A loop phenylalanine, next to a leucine and a proline, made a hydrophobic landmark on the target, the plasmid replication, integration and excision activator. The binder was a nanobody. All structures and binding outcomes here were predicted, with no measurements behind them.

Target: MAIQSAIPVSFEAFFPRGAFVVGEVEPIVKWSDDGQRQGQDLDKNSGHPLWQVRVIDADPDAKKGQGEVTIKIASISEPQLPPELNGLPFRPALFEGLTVTPYVKEGQGRPRVAYSLRAREMKPAPKPRGSE

Starting nanobody: QVQLQESGGGLVQAGGSLRLSCAASGRTSDLFWIGWFRQAPGKEREFVATVIGHVGRPVYADFVKGRFTLSRDNAKNMVYLQMNSLKPEDTAVYYCGAPDPKYPFSPSLALIYWGQGTQVTVSS

The predicted pose of the binder on its target:
Amino acid sequence: MAIQSAIPVSFEAFFPRGAFVVGEVEPIVKWSDDGQRQGQDLDKNSGHPLWQVRVIDADPDAKKGQGEVTIKIASISEPQLPPELNGLPFRPALFEGLTVTPYVKEGQGRPRVAYSLRAREMKPAPKPRGSE
Amino acid sequence: QVQLQESGGGLVQAGGSLRLSCAASGRTSDLFWIGWFRQAPGKEREFVATVIGHVGRPVYADFVKGRFTLSRDNAKNMVYLQMNSLKPEDTAVYYCGAPDPKYPFSPSLALIYWGQGTQVTVSS
Repeated sequence: MAIQSAIPVSFEAFFPRGAFVVGEVEPIVKWSDDGQRQGQDLDKNSGHPLWQVRVIDADPDAKKGQGEVTIKIASISEPQLPPELNGLPFRPALFEGLTVTPYVKEGQGRPRVAYSLRAREMKPAPKPRGSE
Repeated sequence: QVQLQESGGGLVQAGGSLRLSCAASGRTSDLFWIGWFRQAPGKEREFVATVIGHVGRPVYADFVKGRFTLSRDNAKNMVYLQMNSLKPEDTAVYYCGAPDPKYPFSPSLALIYWGQGTQVTVSS
């Protein structure tokens, strides 16, 4: 049997050079089959509302072939964005309770394994060295 | 090192459109982001829009989202800012900026390569 549940991972193992949030926190909307908005989606395990943020790996050597990823956050209230770096659109962040869920992604050529990322909490991170 | 050259500024009436261009040359393959900033007289330089990473998905400042569209042409090393529905408060010198590759997320403006700027003037 394949593992179907979320797998806990450490933030430091997944983002060893840190991460930046870009853009806004967005609610994840639940839609009916006919396209009607049904409110905010809920995490099936905690029952808390789901939010999403756009995240970029801060590792400069990872920029080739990498795009942004989305991290989902189950939280009773809207997560607070960390501060920007000196008016730039990058917000150093760390994520507690990070989990990864593998799934099969179809519809663009051959099927492939993709990963859904979730976190319990988003927090400000220290600025990267050399940001001064 | 990277050199940036802006073009496409000018005088336009309110409600009008302009397309700004940023030509990048030199060591452009290592750039994490290329973005547009603006500076009105007596004000600090402020972020307008940028592309981040290789996917080219833009990030916009709140005050310009919906009116401005950023795109890139990687083959030509060009980044474009299409500005629609211009308002007099959009009057500023517009700068293209890109980071020093060694410090791609530094908040220090001294670690950003700037172009010479292009003036945008929106008359009412």

Numbering is sequential along each chain, not by an antibody scheme, and every swap was in the binder. Initially, binder W33, F37, F47 and I52 covered that landmark, target L88, P89 and F90, while binder R57 formed a salt bridge with target E68.

Round 1 swapped F to G at position 105 and I to F at position 112, both in CDR3. F105 had rested on target F20 and A58, while I112 grazed target L88. There was reason to expect weaker binding than at the start. No reliable pose emerged, though losing an aromatic ring from a hydrophobic surface was a plausible cost.

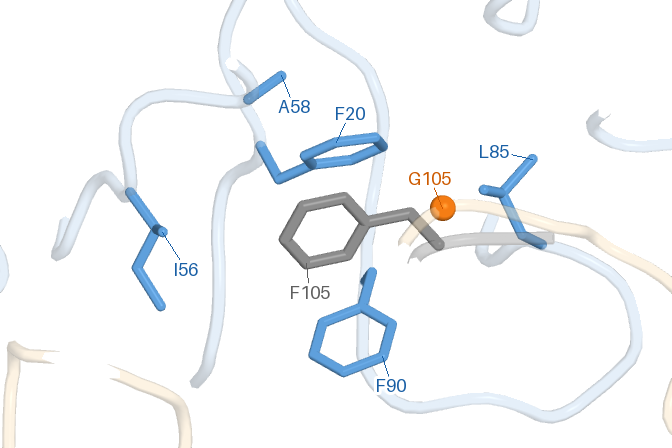
F to G at position 105, laid onto the earlier pose, with the old residue gray, the new one orange, and target F20, A58 and F90 blue. Here and below, any dashes link polar atoms that lie close in one sampled model; the text counts only contacts that most of the models share.

Round 2 swapped I to L at position 52 in CDR2 and I to Y at position 112. I52 had lain against target I56 and F90, and I112 had brushed target L88. The variant was predicted to outperform the start, and both swaps were kept. L52 stayed on target F90, and Y112 made little contact. Binder H54 gained a backbone hydrogen bond with target G67, as did binder P58 with target R54, so CDR2 may have settled better, though neither swap was tested alone.

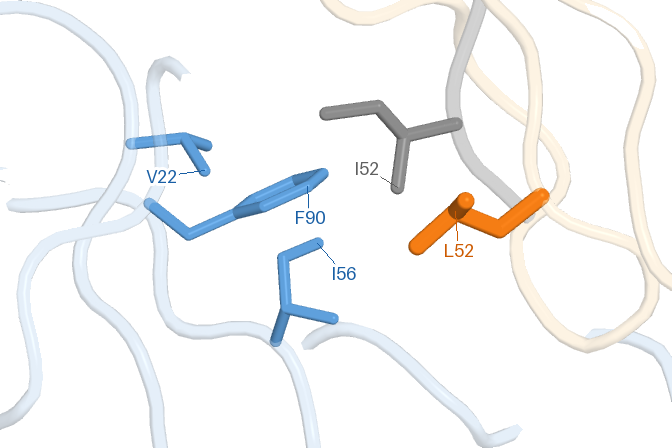
I to L at position 52, with target V22, I56 and F90.

Round 3 swapped H to T at position 54 in CDR2 and F to Y at position 105. H54 had hydrogen-bonded to the backbone of target D57, G65 and G67, while F105 lay among target F20, A58, F90, G130 and S131. Modeling suggested a large loss of affinity against the best design so far. There was no trustworthy pose to explain it, but two well-connected residues had changed at once.

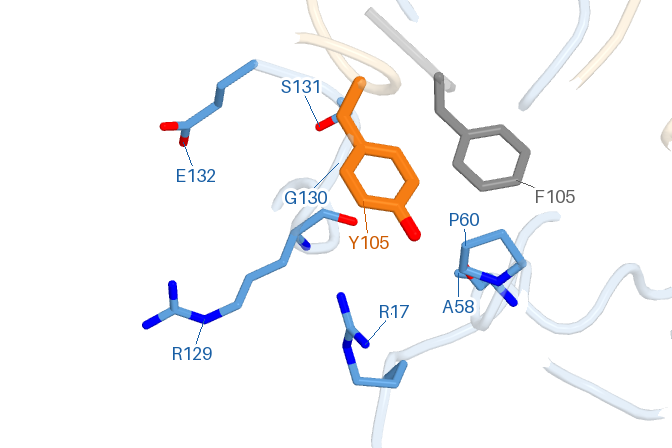
F to Y at position 105, laid onto the earlier pose, with target A58, P60, G130 and S131.

Round 4 tried only F to Y at position 105, adding a hydroxyl to the ring that sat on target F20, A58 and F90. This likely made a looser binder. Y105 hydrogen-bonded to the backbone of target R17, G18 and A19, the nanobody moved, and binder H54 lost its bonds to target G65 and G67. Satisfying the hydroxyl apparently came at CDR2's expense.

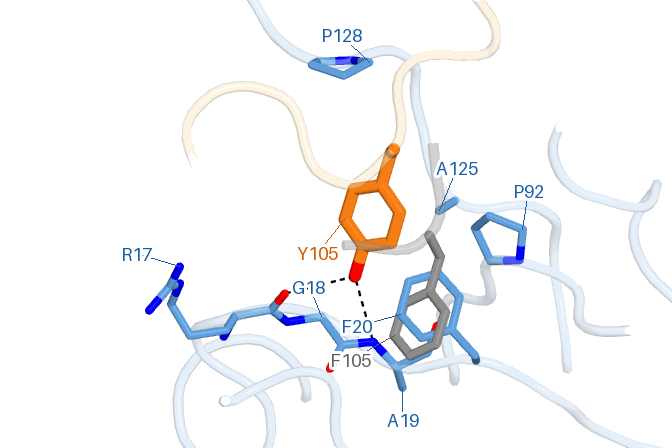
F to Y at position 105, with the old binder laid onto the new pose beside target R17, G18, A19 and F20.

Round 5 swapped Y to R at position 103 in CDR3, where the tyrosine had leaned on target G130 and E132. Binding was expected to be neither stronger nor weaker, and the swap was not kept. R103 only skimmed target G130, suggesting that the ring's contacts with the target's tail contributed little.

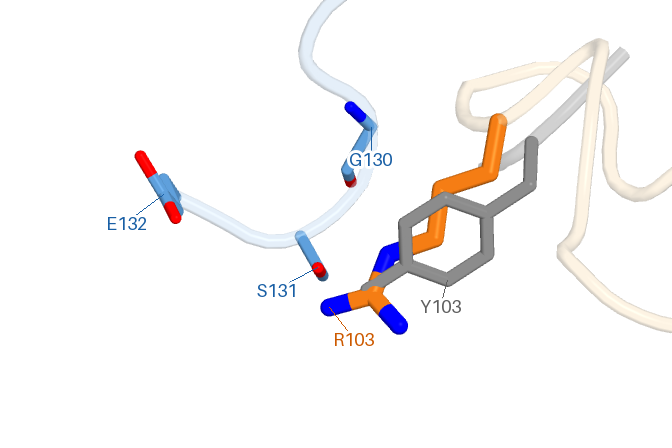
Y to R at position 103, with target G130, S131 and E132.

Round 6 swapped V to I at position 55 and V to M at position 59, both in CDR2. V55 had touched target I56, G67 and E68, and V59 target V22 and P89. In the prediction, this pair underperformed the best design so far. I55 lost target E68 and M59 reached target F90, while the pose moved and binder H54 let go of target G65 and G67. The added bulk may have pushed the loop out of place.

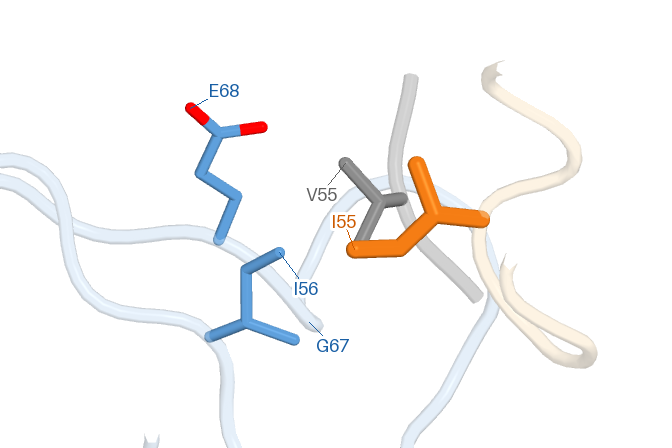
V to I at position 55, with target I56, G67 and E68.

Round 7 swapped P to R at position 101, a CDR3 site with no lasting target contact. Modeling suggested that the binder gained affinity, and the swap was carried forward. R101 formed a salt bridge with target D61 and a hydrogen bond to the backbone of target P60. The long, positive side chain probably helped by reaching these partners while leaving the existing packing intact.

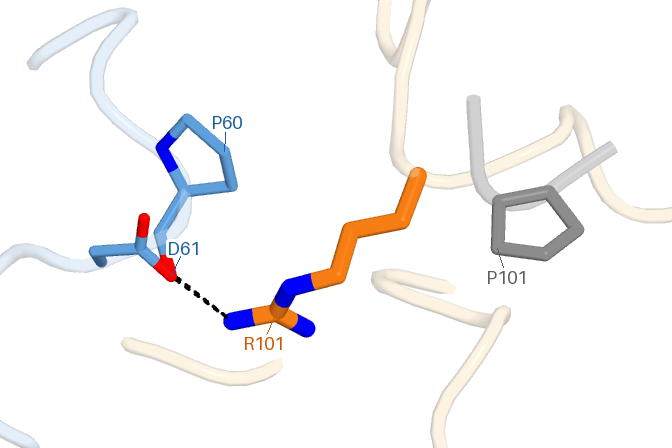
P to R at position 101, with target P60 and D61.

Round 8 swapped F to V at position 105 and L to Y at position 109 in CDR3. F105 had covered target F20, A58 and F90, while L109 just reached target L88. The pair likely made a much looser binder. V105 met target F20, L85 and F90 but not A58, Y109 made only glancing contacts, and binder H54 lost its hydrogen bonds. Valine may have been too short to hold the pose, though Y109 could have shared the blame.

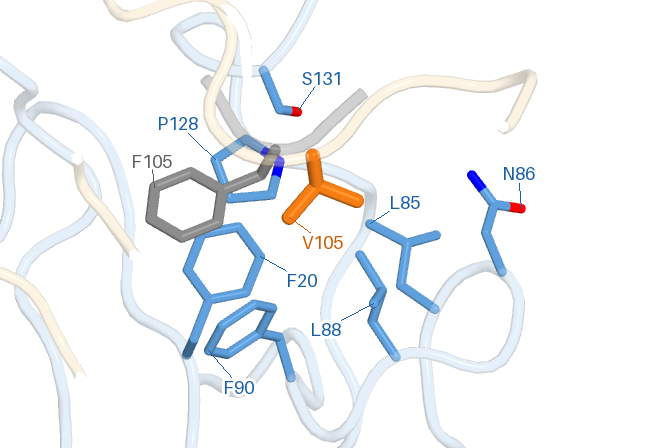
F to V at position 105, with target F20, L85 and F90.

Round 9 swapped Y to F at position 103 and P to L at position 104 in CDR3. The old residues had rested on target S131 and P60, respectively. There was reason to expect weaker binding. F103 found no steady partner, L104 grazed target A58 and L85, and binder R101 lost its bond to target P60. The rigid proline may have been positioning that stretch of loop.

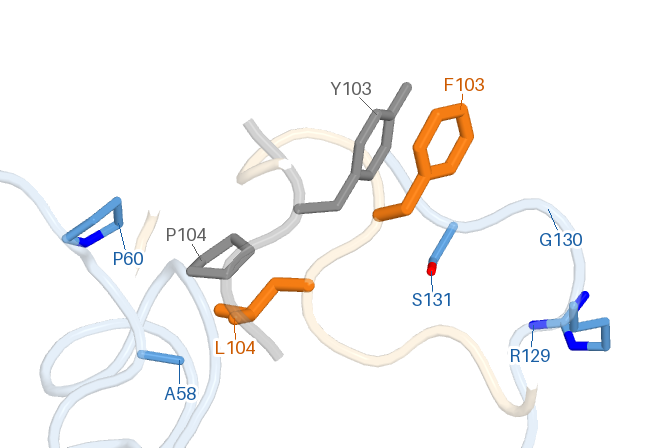
P to L at position 104 and Y to F at position 103, with target A58, P60 and S131.

Round 10 swapped R to P at position 57 in CDR2 and Y to F at position 103. R57 had paired with target E68 and lain along target R54 despite their shared charge, while Y103 touched target S131. The variant was predicted to fall far below the best design so far. P57 made a backbone hydrogen bond to target R54 but no salt bridge, F103 only brushed the target's tail, and binder H54 lost its hydrogen bonds. Proline may have distorted CDR2 as well as removing its charge pair.

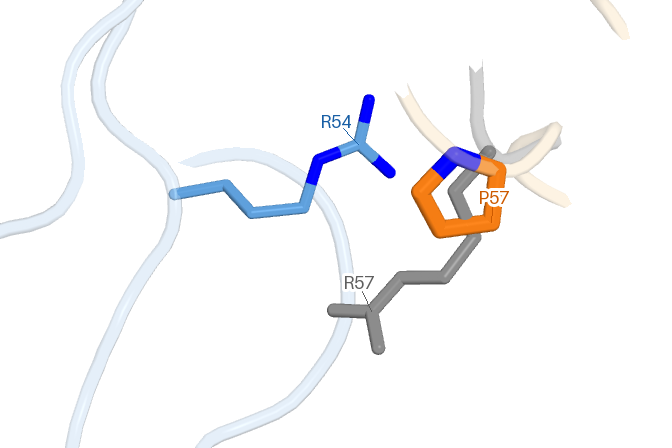
R to P at position 57, with the old binder laid onto the new pose beside target R54.

Round 11 swapped G to T at position 53 and R to N at position 57, both in CDR2. G53 had skimmed target K64, and R57 had engaged target R54 and E68. Modeling suggested that the binder lost affinity. T53 had no stable contact, and N57 scarcely reached either former partner. A short, neutral side chain could not keep the salt bridge, which probably explained part of the loss.

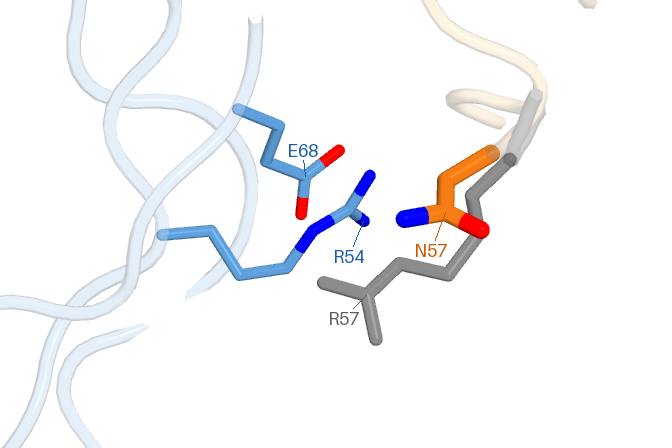
R to N at position 57, with target R54 and E68.

Round 12 tried P to L at position 104 alone, replacing the ring that lay on target P60. This likely loosened binding. L104 settled on target A58, while binder R101 and P58 lost their hydrogen bonds to target P60 and R54, respectively. The same bonds had gone in round 9, supporting a structural role for the proline.

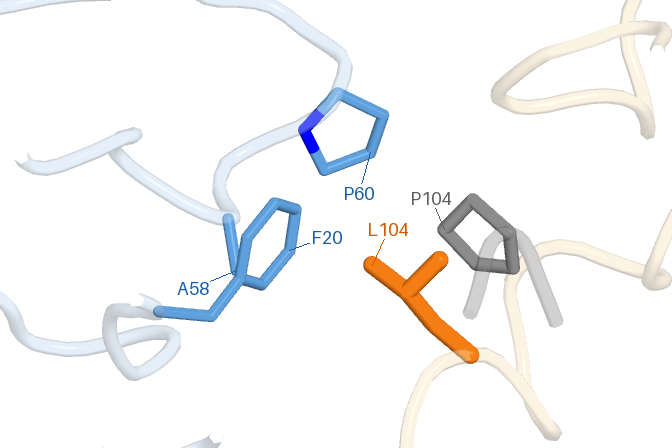
P to L at position 104, with target F20, A58 and P60.

Round 13 swapped F to G at position 105 and L to V at position 111 in CDR3. F105 had sat on target F20, A58 and F90, whereas L111 had no regular partner. Much weaker binding was expected. Neither new residue held a contact, the nanobody shifted, and binder R101 lost its salt bridge. Binder L109 moved onto target F20 but apparently could not stand in for the ring.

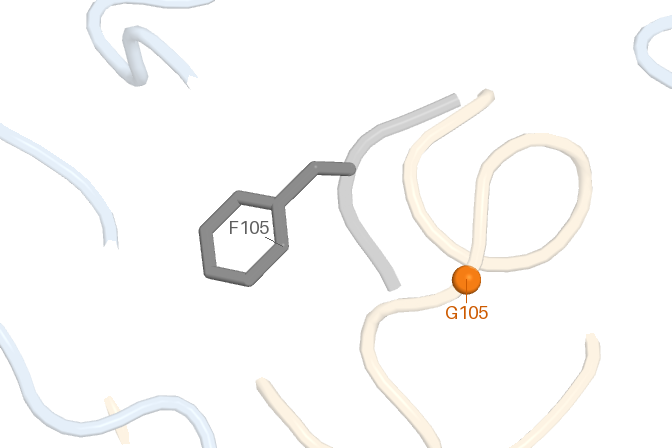
F to G at position 105, with the old binder laid onto the new pose and no target residue near enough to draw.

Round 14 swapped Y to H at position 103 and P to D at position 107 in CDR3. Y103 had leaned on target S131, and P107 had brushed target N86 and L88. The variant was predicted to outperform the best design so far, and both swaps stayed. H103 hardly touched target G130, while D107 formed a salt bridge with target K127. That charge pair seemed the likelier cause, though it was not isolated.

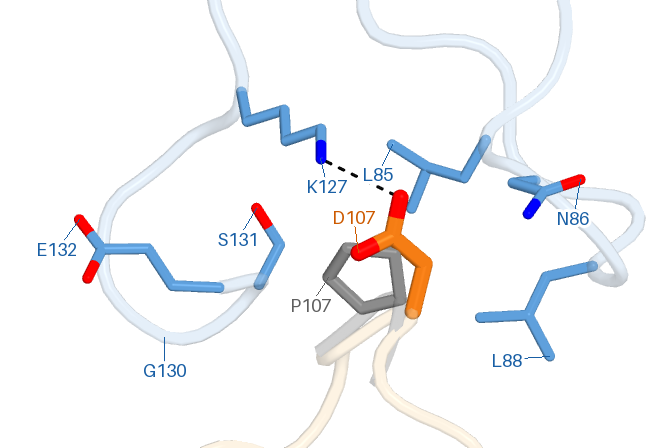
P to D at position 107, with target N86, L88 and K127.

Round 15 swapped V to Q at position 55 and P to G at position 104. V55 had nestled against target I56, G67 and E68, and P104 against target P60. Modeling suggested a large drop in affinity. Q55 held no contact, G104 grazed target G130, and the pose shifted, costing binder H54 part of its network. A polar replacement for valine and a floppier CDR3 could both have contributed.

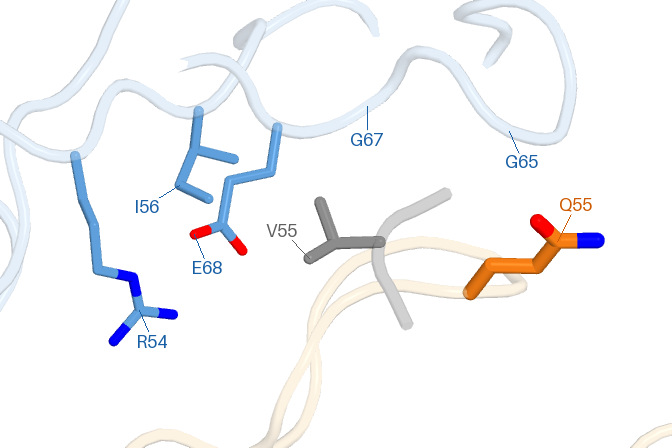
V to Q at position 55, with target I56, G67 and E68.

The best design overall came from round 14. It carried L52, R101, H103, D107 and Y112, had a confidently modeled interface, and was predicted to bind far better than the start.

Final nanobody: QVQLQESGGGLVQAGGSLRLSCAASGRTSDLFWIGWFRQAPGKEREFVATVLGHVGRPVYADFVKGRFTLSRDNAKNMVYLQMNSLKPEDTAVYYCGAPDRKHPFSDSLALYYWGQGTQVTVSS

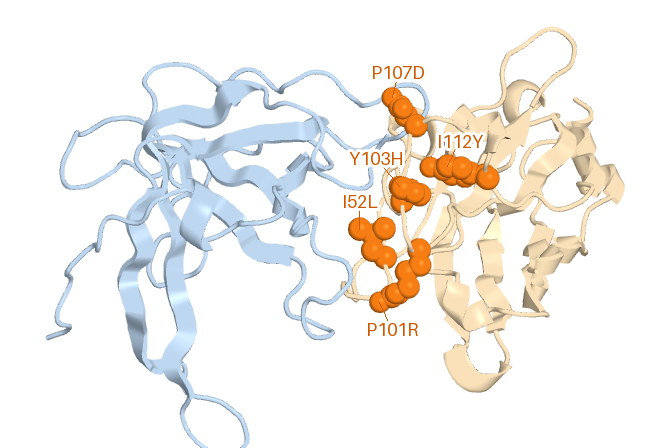
The final complex, with the target pale blue, the binder pale orange and the side chains changed from the start as orange spheres.

The predictions favored hydrophobic cover for target L88, P89 and F90, supplied by binder W33, F37, F47 and L52, with phenylalanine at position 105 against target F20, A58 and F90. Around that core they favored complementary charges: binder R57, R101 and D107 facing target E68, D61 and K127, respectively. They also favored proline at binder position 104 and a CDR2 with compact valines at 55 and 59 and H54 bonded to the target's backbone, while position 103 looked more tolerant. They disfavored a hydroxyl at 105, leucine at 104 and, on the evidence of paired swaps only, a smaller residue at 105, an uncharged one at 57 or extra bulk at 55 and 59.